Substitutions in a minibinder against a Holospora DNA repair methyltransferase

Target, methylated-DNA--[protein]-cysteine S-methyltransferase: MNSVFDLNKIFLHSDKISDEGVYRQSLKASWIDTKLGPMIAISDETNLYLLEFADGKGLKRKIERLKRATKAVIIQKSTALIESVALELEFYFDRKIRQFMTPLHFLGSLFQNLVYEELMRIPYGQTRNYKAQASALGKSKAYRAVANANAANQFSIIVPCHRVINSNGALGGYSGGITRKQWLINHERCHV

Starting binder: MRRRRRRRRRRREEEEAELLARLRALQERLSSKNGPSRRNIDLKLFRQYREVLVELLDIEEEE

Computed backbone of the complex, before any changes:
């Protein structure tokens, strides 16, 4: 279990940015243990900024983007918001709830945020393919850009990019790995 | 002793169902006033939602 140590290294690197200007805010980061392994959550007092698997592909890049965009210091500490996300995840995995109410702060471009809004319209227990996702956005030929936006998703599980697969039925990529993607799809289908 | 555990378990299941119904009602209210991002969420309503989550956890931990 080396992921915790590596992430602490990332947090330590970011502490130097605060000396160059006025702090905009302080963000808090904490681990959430889940049935699919540990996740890191980053929030302020009112919004979640990141939820991702500790060994997820692109996690380091997502944290670096977050630091640049917010100019916040990140402190290893839980918040009431992170604690509520942990409870929502627990009940989601226990098949008690199907949706999350945690407020989200999106860092994406206008196009990326439209993709995420469309993802959140995909019903629990259903899937779409990337072509259909692009077509729903009025950009039927931009499916590669849609796939790239999905990979930049700040909020694994909550913003359901796991519900989008290739048109041939193959899973495609997932920040948490293809095994977790299949698990999440099956989990939701067995509950419907 | 077995009958008492069955009655206790049924009561807990009824309490859980009531809390889940309250949770779903709060989810509906929160969803109807906000977009998918919930950026401008009603913080008072969201606090009530979190309190129900905690109550639900407490029931699960009583075993």
């Amino acid at each position: 279990m080396n992921s915790v140590f590596d992430l602490n290294k990332i947090f330590l690197h970011s502490d130097k940015i605060s000396d160059e200007g006025v702090y905009r805010q302080s963000l808090k980061a904490s681990w959430i243990d889940t049935k699919l392994g540990p996740m890191i959550a980053i929030s302020d007092e009112t919004n979640l900024y990141l939820l991702e698997f500790a060994d997820g592909k692109g996690l380091k890049r997502k944290i670096e983007r977050l630091k640049r965009a917010t100019k916040a210091v990140i402190i290893q500490k839980s918040t009431a918001l992170i604690e509520s996300v942990a409870l929502e995840l627990e009940f989601y995995f226990d098949r008690k709830i199907r949706q999350f109410m945690t407020p989200l702060h999106f860092l994406g471009s206008l196009f990326q945020n439209l993709v995420y809004e469309e993802l959140m319209r995909i019903p629990y227990g259903q899937t779409r393919n990337y072509k259909a996702q692009a077509s729903a956005l009025g950009k039927s030929k931009a499916y590669r850009a849609v796939a790239n936006a999905n990979a930049a998703n700040q909020f694994s599980i909550i913003v359901p990019c796991h519900r989008v697969i290739n048109s041939n039925g193959a899973l495609g990529g997932y920040s948490g790995g293809i095994t977790r993607k299949q698990w999440l799809i099956n989990h939701e289908r067995c509950h419907v | 002793m077995r009958r008492r555990r069955r009655r206790r378990r049924r009561r807990r299941e009824e309490e859980e169902a009531e809390l889940l119904a309250r949770l779903r009602a709060l989810q509906e209210r929160l969803s109807s006033k906000n977009g998918p991002s919930r950026r401008n969420i009603d913080l008072k309503l969201f606090r009530q939602y979190r309190e129900v989550l905690v109550e639900l956890l407490d029931i699960e931990e009583e075993e």

The site combined a target helix bearing L81, S84, L87, E88 and F91 with a loop running from K96 to F106. The binder, two helices joined by a loop, laid its second helix against the target helix, while its first helix and connector met the target loop. All structures and outcomes here were computed predictions, not experimental measurements.

Each mutant was compared with the parent sequence, meaning the best design up to that point. Substitutions always refer to the binder.

The first mutant combined Y49R and E60D. Y49 had hydrogen-bonded to target E88 and rested against M101, while E60 had touched target F91 and formed a salt bridge with K96. Predicted binding was far weaker, with no reliable binding geometry. Arginine could in principle pair with E88, but lacks tyrosine's ring, and the shorter aspartate may have reached K96 poorly.

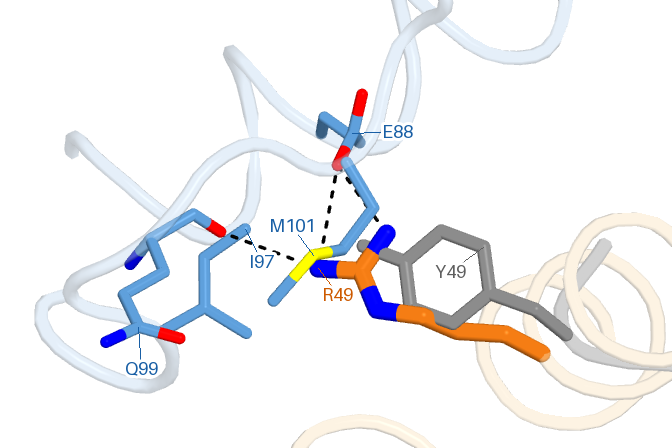
Y49R near target E88, I97, Q99 and M101, with the old side chain gray, the new one orange and target residues blue. Each close-up shows one of several predicted models, with close polar atoms joined by dashes; the text goes by what most predictions agree on, which may be fewer bonds.

Mutant 2 paired Y49R with P36A, replacing a loop proline that lay against target M120. This was predicted to be severely damaging, and the binder could not be placed with confidence. Y49R, shared with the previous mutant, became the main suspect.

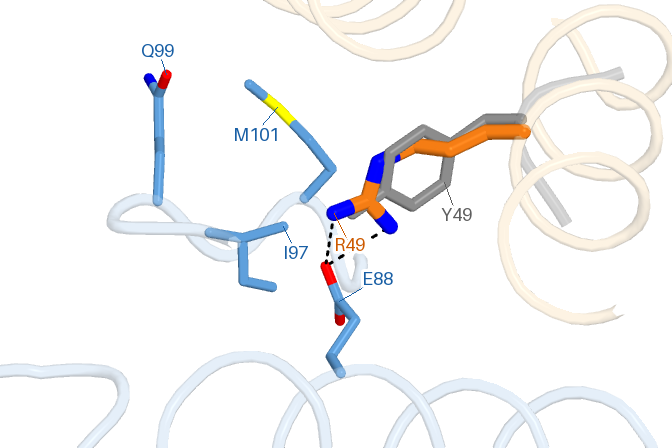
Y49R beside target E88, I97, Q99 and M101.

Next came Q27A and R50K. Q27, in the first helix, had hydrogen-bonded to the backbone of target Q99 and touched M101; R50 had contacted target S84. Predicted binding was weaker. K50 still met S84, but A27 kept only M101. Binder R38 also traded its hydrogen bond to target T102 for contact with P103. Lost bonding or poorer packing along the target loop could explain the drop.

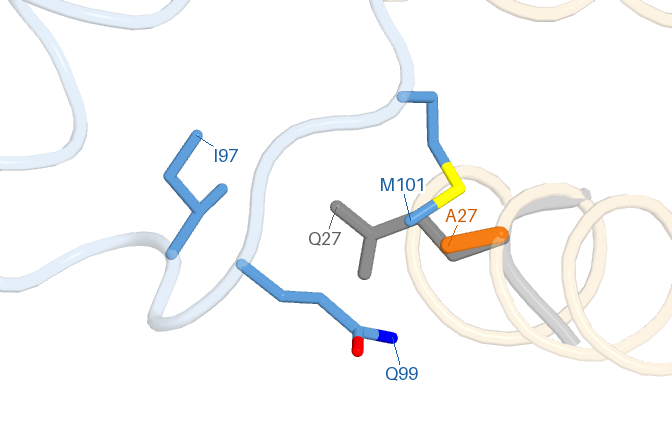
Q27A with target I97, Q99 and M101.

Mutant 4 shortened several leucines through L23V, L43V, L53G and L56A. L23 had grazed target I97, L43 had touched T46, L53 had covered L87 and F91, and L56 had also met F91. The set was expected to hurt badly, and no dependable complex emerged. It probably stripped away hydrophobic cover, and glycine may also have destabilized the second helix.

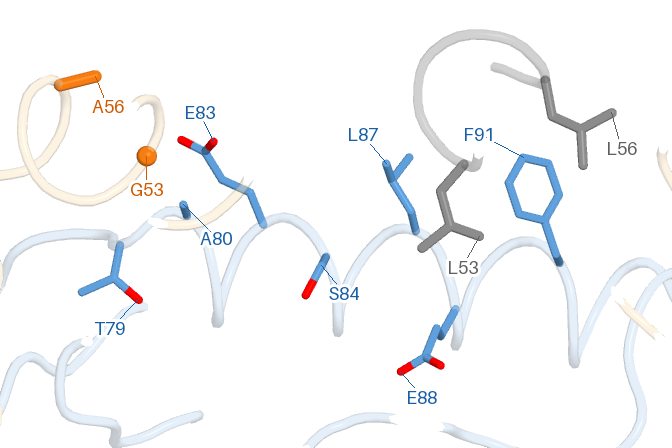
L53G and L56A overlaid on the parent's pose, with target T79, A80, E83, S84, L87, E88 and F91.

Y49F and E60Y followed, at the positions facing target E88 and K96 respectively. Predicted binding fell sharply, leaving the pose uncertain. Phenylalanine keeps the ring but lacks the hydroxyl that bonded to E88, so that bond may matter, although E60Y removed a salt bridge at the same time.

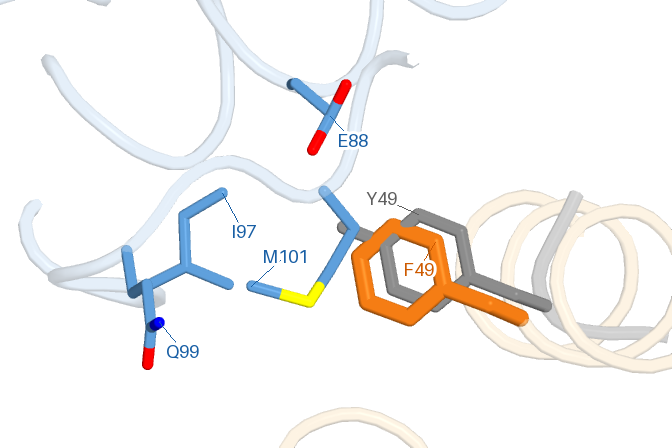
Y49F near target E88, I97, Q99 and M101.

Mutant 6 carried L20Y, P36K, S37A and L53K. The original residues had touched target K96, M120, F106 and the L87/F91 patch, respectively. Together these were predicted to be very damaging, with no convincing placement. A charged lysine on that hydrophobic patch was a plausible cause among several.

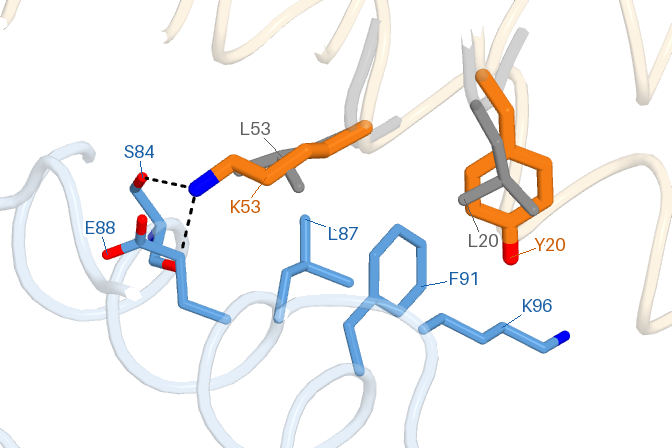
L53K and L20Y with target S84, L87, E88, F91 and K96.

Mutant 7 brought together S31V, P36L, Y49N and L57M. S31 had brushed target Q99 and M101, P36 had met M120, Y49 had spanned E88 and M101, and L57 had touched L87. Predicted binding was much weaker, again without a trustworthy pose. Asparagine can hydrogen-bond but is probably too short to stand in for tyrosine, though the other substitutions could share the blame.

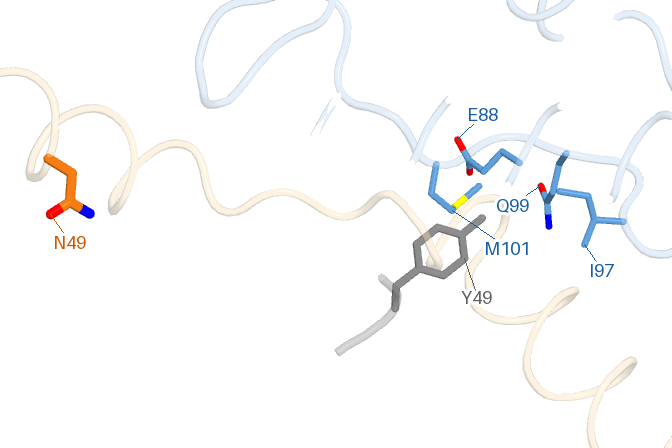
Y49N superimposed on the parent's pose, near target E88, I97, Q99 and M101.

V52A and L57K both lay in the second helix, where V52 had made no lasting target contact and L57 had leaned on target L87. This pair was predicted to be advantageous and became the parent sequence. K57 retained L87 and added a salt bridge to target E90, while binder L53 picked up S84 and R38 picked up P103. Lysine suits the edge of a hydrophobic patch, offering a nonpolar stem and a charged tip. A52 stayed off the target but may have helped, since alanine favors helices.

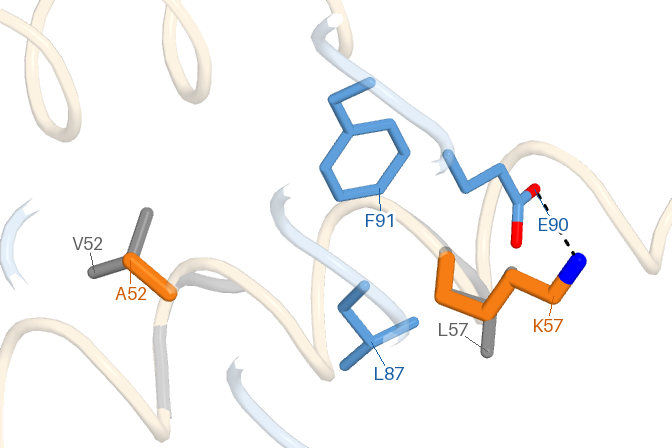
L57K and V52A with target L87, E90 and F91.

Mutant 9 added R24D and E60Y. In this parent, R24 had hydrogen-bonded to the backbone of target K96, and E60 had paired with K96 while sitting near the like-charged E90 and D94. The pair was predicted to be tolerated, with essentially no change, and was not kept. D24 lost contact, whereas Y60 lay against F91 and K96. New packing and relief from repulsion may have offset the lost bonds. This also pointed toward Y49F as the problem in mutant 5, although the backgrounds differed.

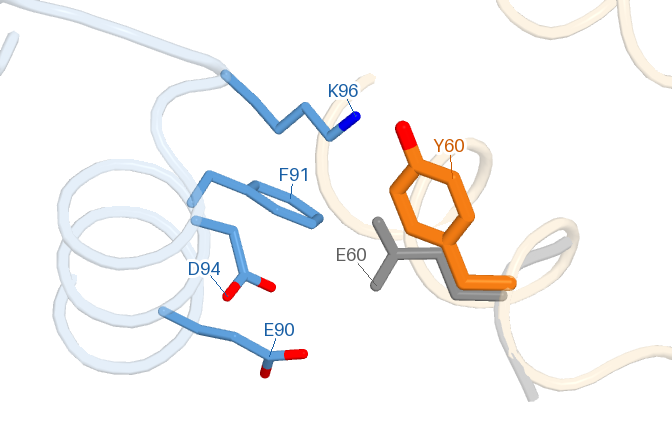
E60Y among target E90, F91, D94 and K96.

Then came S37D, R39S, I41S and L53K. S37 had touched target F106, R39 had lacked a stable partner, I41 had rested on P103, and L53 had been surrounded by S84, L87, E88 and F91. Predicted binding was far weaker, and the geometry was unresolved. Polar groups replacing hydrophobic ones at 41 and 53 were a likely reason. Unlike position 57, position 53 sat centrally, where a charge would be harder to keep solvated.

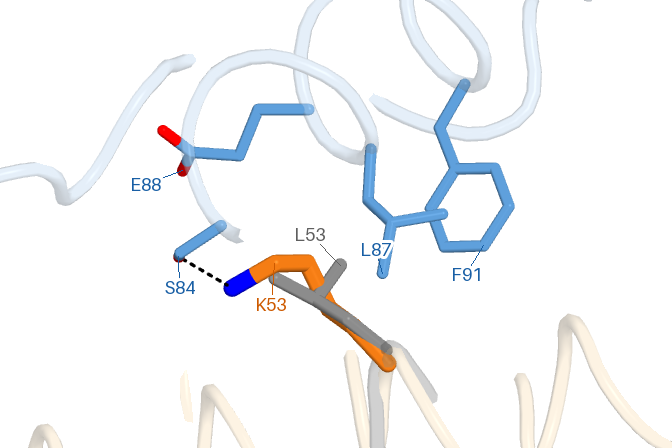
L53K with target S84, L87, E88 and F91.

Mutant 11 used I41G and Y49K, removing the side chains that met target P103 and E88/M101, respectively. These were expected to hurt greatly, and no credible pose was found. As with arginine, a positive charge facing E88 apparently did not make up for what was removed, here including the isoleucine's packing.

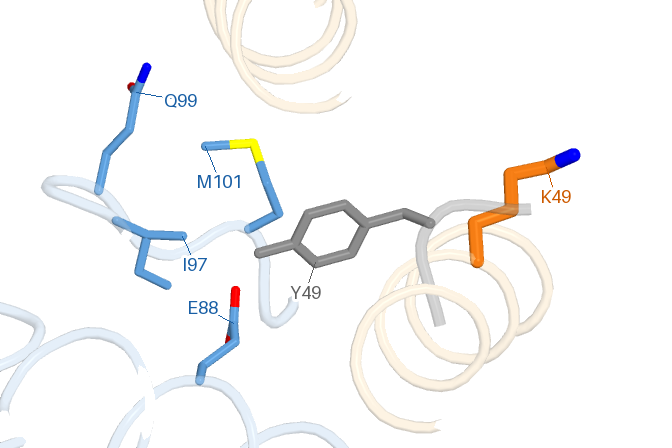
Y49K laid onto the parent's pose, beside target E88, I97, Q99 and M101.

Mutant 12 introduced L30I and L43Q. L30 had contacted target M101, while L43 no longer had a consistent partner. Predicted binding was stronger, making this the new parent sequence. I30 stayed on M101 and Q43 just grazed T46. Binder S37 gained a backbone-to-backbone hydrogen bond with target L104, while Q27 lost its packing against Q99. The binder loop may have seated better, but the contacts did not show which substitution was responsible.

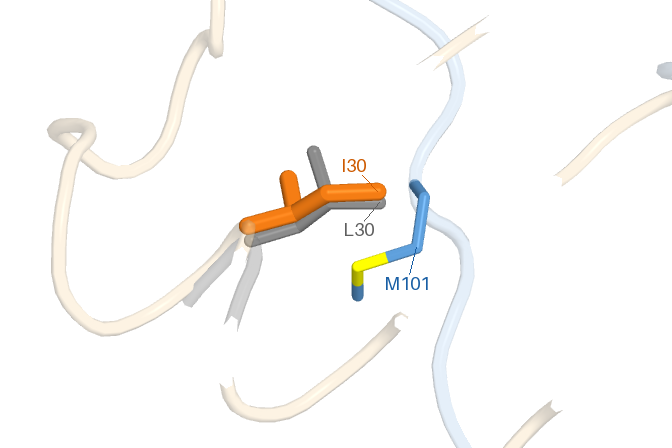
L30I next to target M101.

S31I and R38P came next. S31 had only skimmed target Q99 and M101, while R38 had touched M101 and P103 and hydrogen-bonded to the backbone of F100, M101 and T102. The combination was predicted to be damaging. Both new residues contacted M101, but proline cannot donate hydrogen bonds. Binder P36 lost M120 and S37 lost L104 and F106, while R39 gained F106 and a salt bridge to E117. The loop had probably shifted without its arginine anchor.

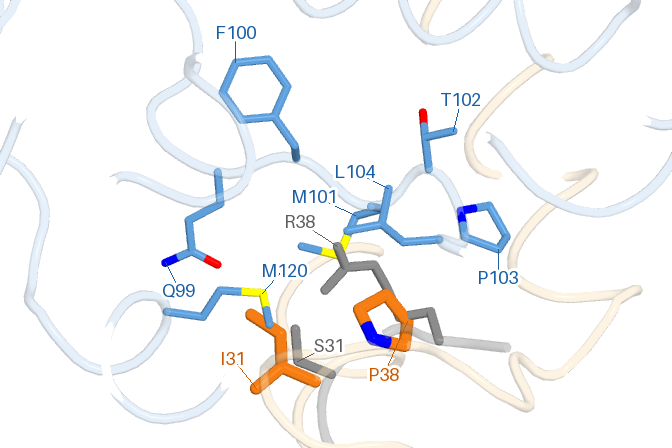
R38P and S31I with target Q99, F100, M101, T102, P103, L104 and M120.

Mutant 14 carried Q27M and R39L. Q27 had bonded to the target Q99 backbone and touched M101, and R39 had lightly brushed N47 and P103 through H105. Predicted binding was about the same, so the parent sequence stood. L39 made no lasting contact, but M27 lay across I97, Q99 and M101. Binder S31 now hydrogen-bonded to Q99, and R38 added packing against T102. Methionine's length may have compensated for the lost bond in a way alanine could not.

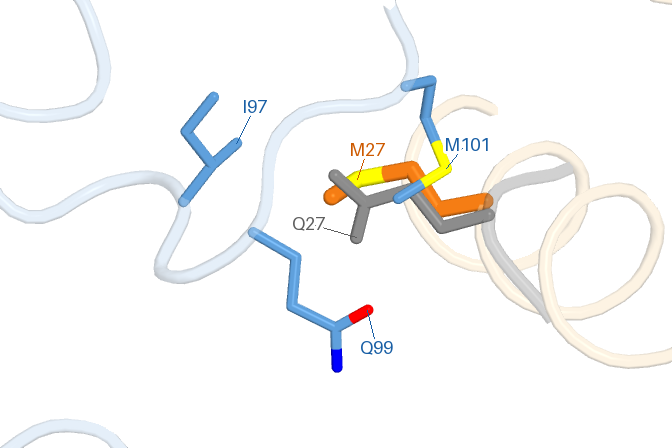
Q27M with target I97, Q99 and M101.

Mutant 15 combined R12L, R39E, E60V and E63L. R12 and E63 had been away from the interface, R39 had made only glancing contacts, and E60 had bridged to target K96 close to E90 and D94. The set was expected to help and was kept. E39 hydrogen-bonded to target H105, V60 rested against K96, and both leucines stayed off the target. Binder P36 gained E117, while F46 lost M101. The new bond and reduced repulsion probably outweighed the lost salt bridge, though neither was tested alone.

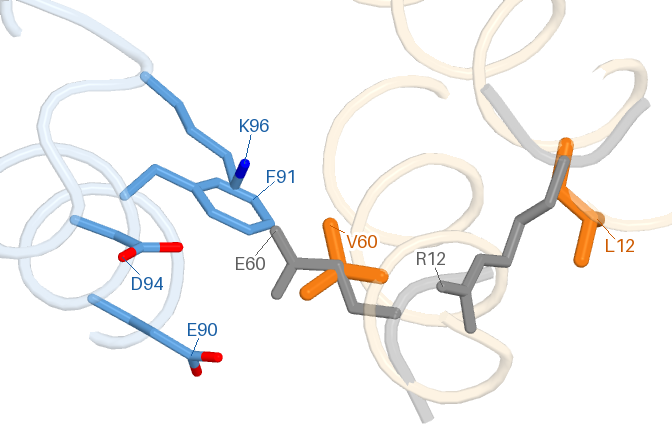
E60V and R12L with target E90, F91, D94 and K96.

That mutant was the best overall, with a confidently modelled interface and far stronger predicted binding than the start. It carried R12L, L30I, R39E, L43Q, V52A, L57K, E60V and E63L.

Final binder: MRRRRRRRRRRLEEEEAELLARLRALQERISSKNGPSRENIDQKLFRQYREALVELKDIVEEL

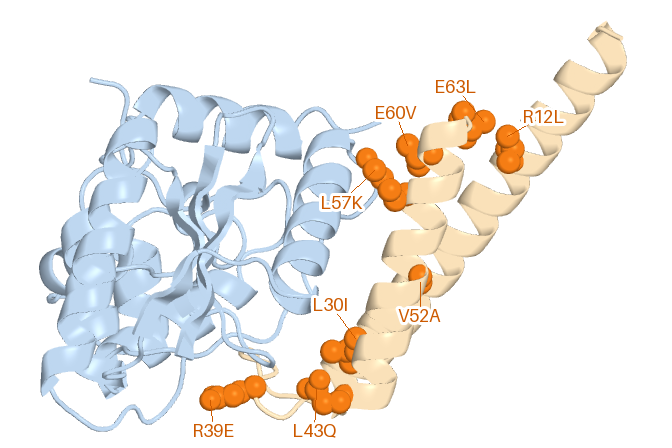
The final complex, with the target pale blue, the binder pale orange and side chains differing from the start as orange spheres.

Against the target helix, the predictions favored binder Y49 bonding to E88, leucines at 53 and 56 covering F91, and lysine at 57 reaching E90. Along the target loop, they favored R38 bonding to the backbone, a long side chain at 27, and hydrophobic residues at 30 and 41 against M101 and P103. F46, never varied, also covered P103. The best design placed a hydrogen-bond acceptor at 39 near H105 and an uncharged residue at 60 beside the acidic E90 and D94.

The predictions argued against replacing Y49, putting glycine or lysine at 53, shrinking I41, or using proline at 38. Every mutant carried several substitutions, so these preferences remained inferences, best supported at positions 49 and 53.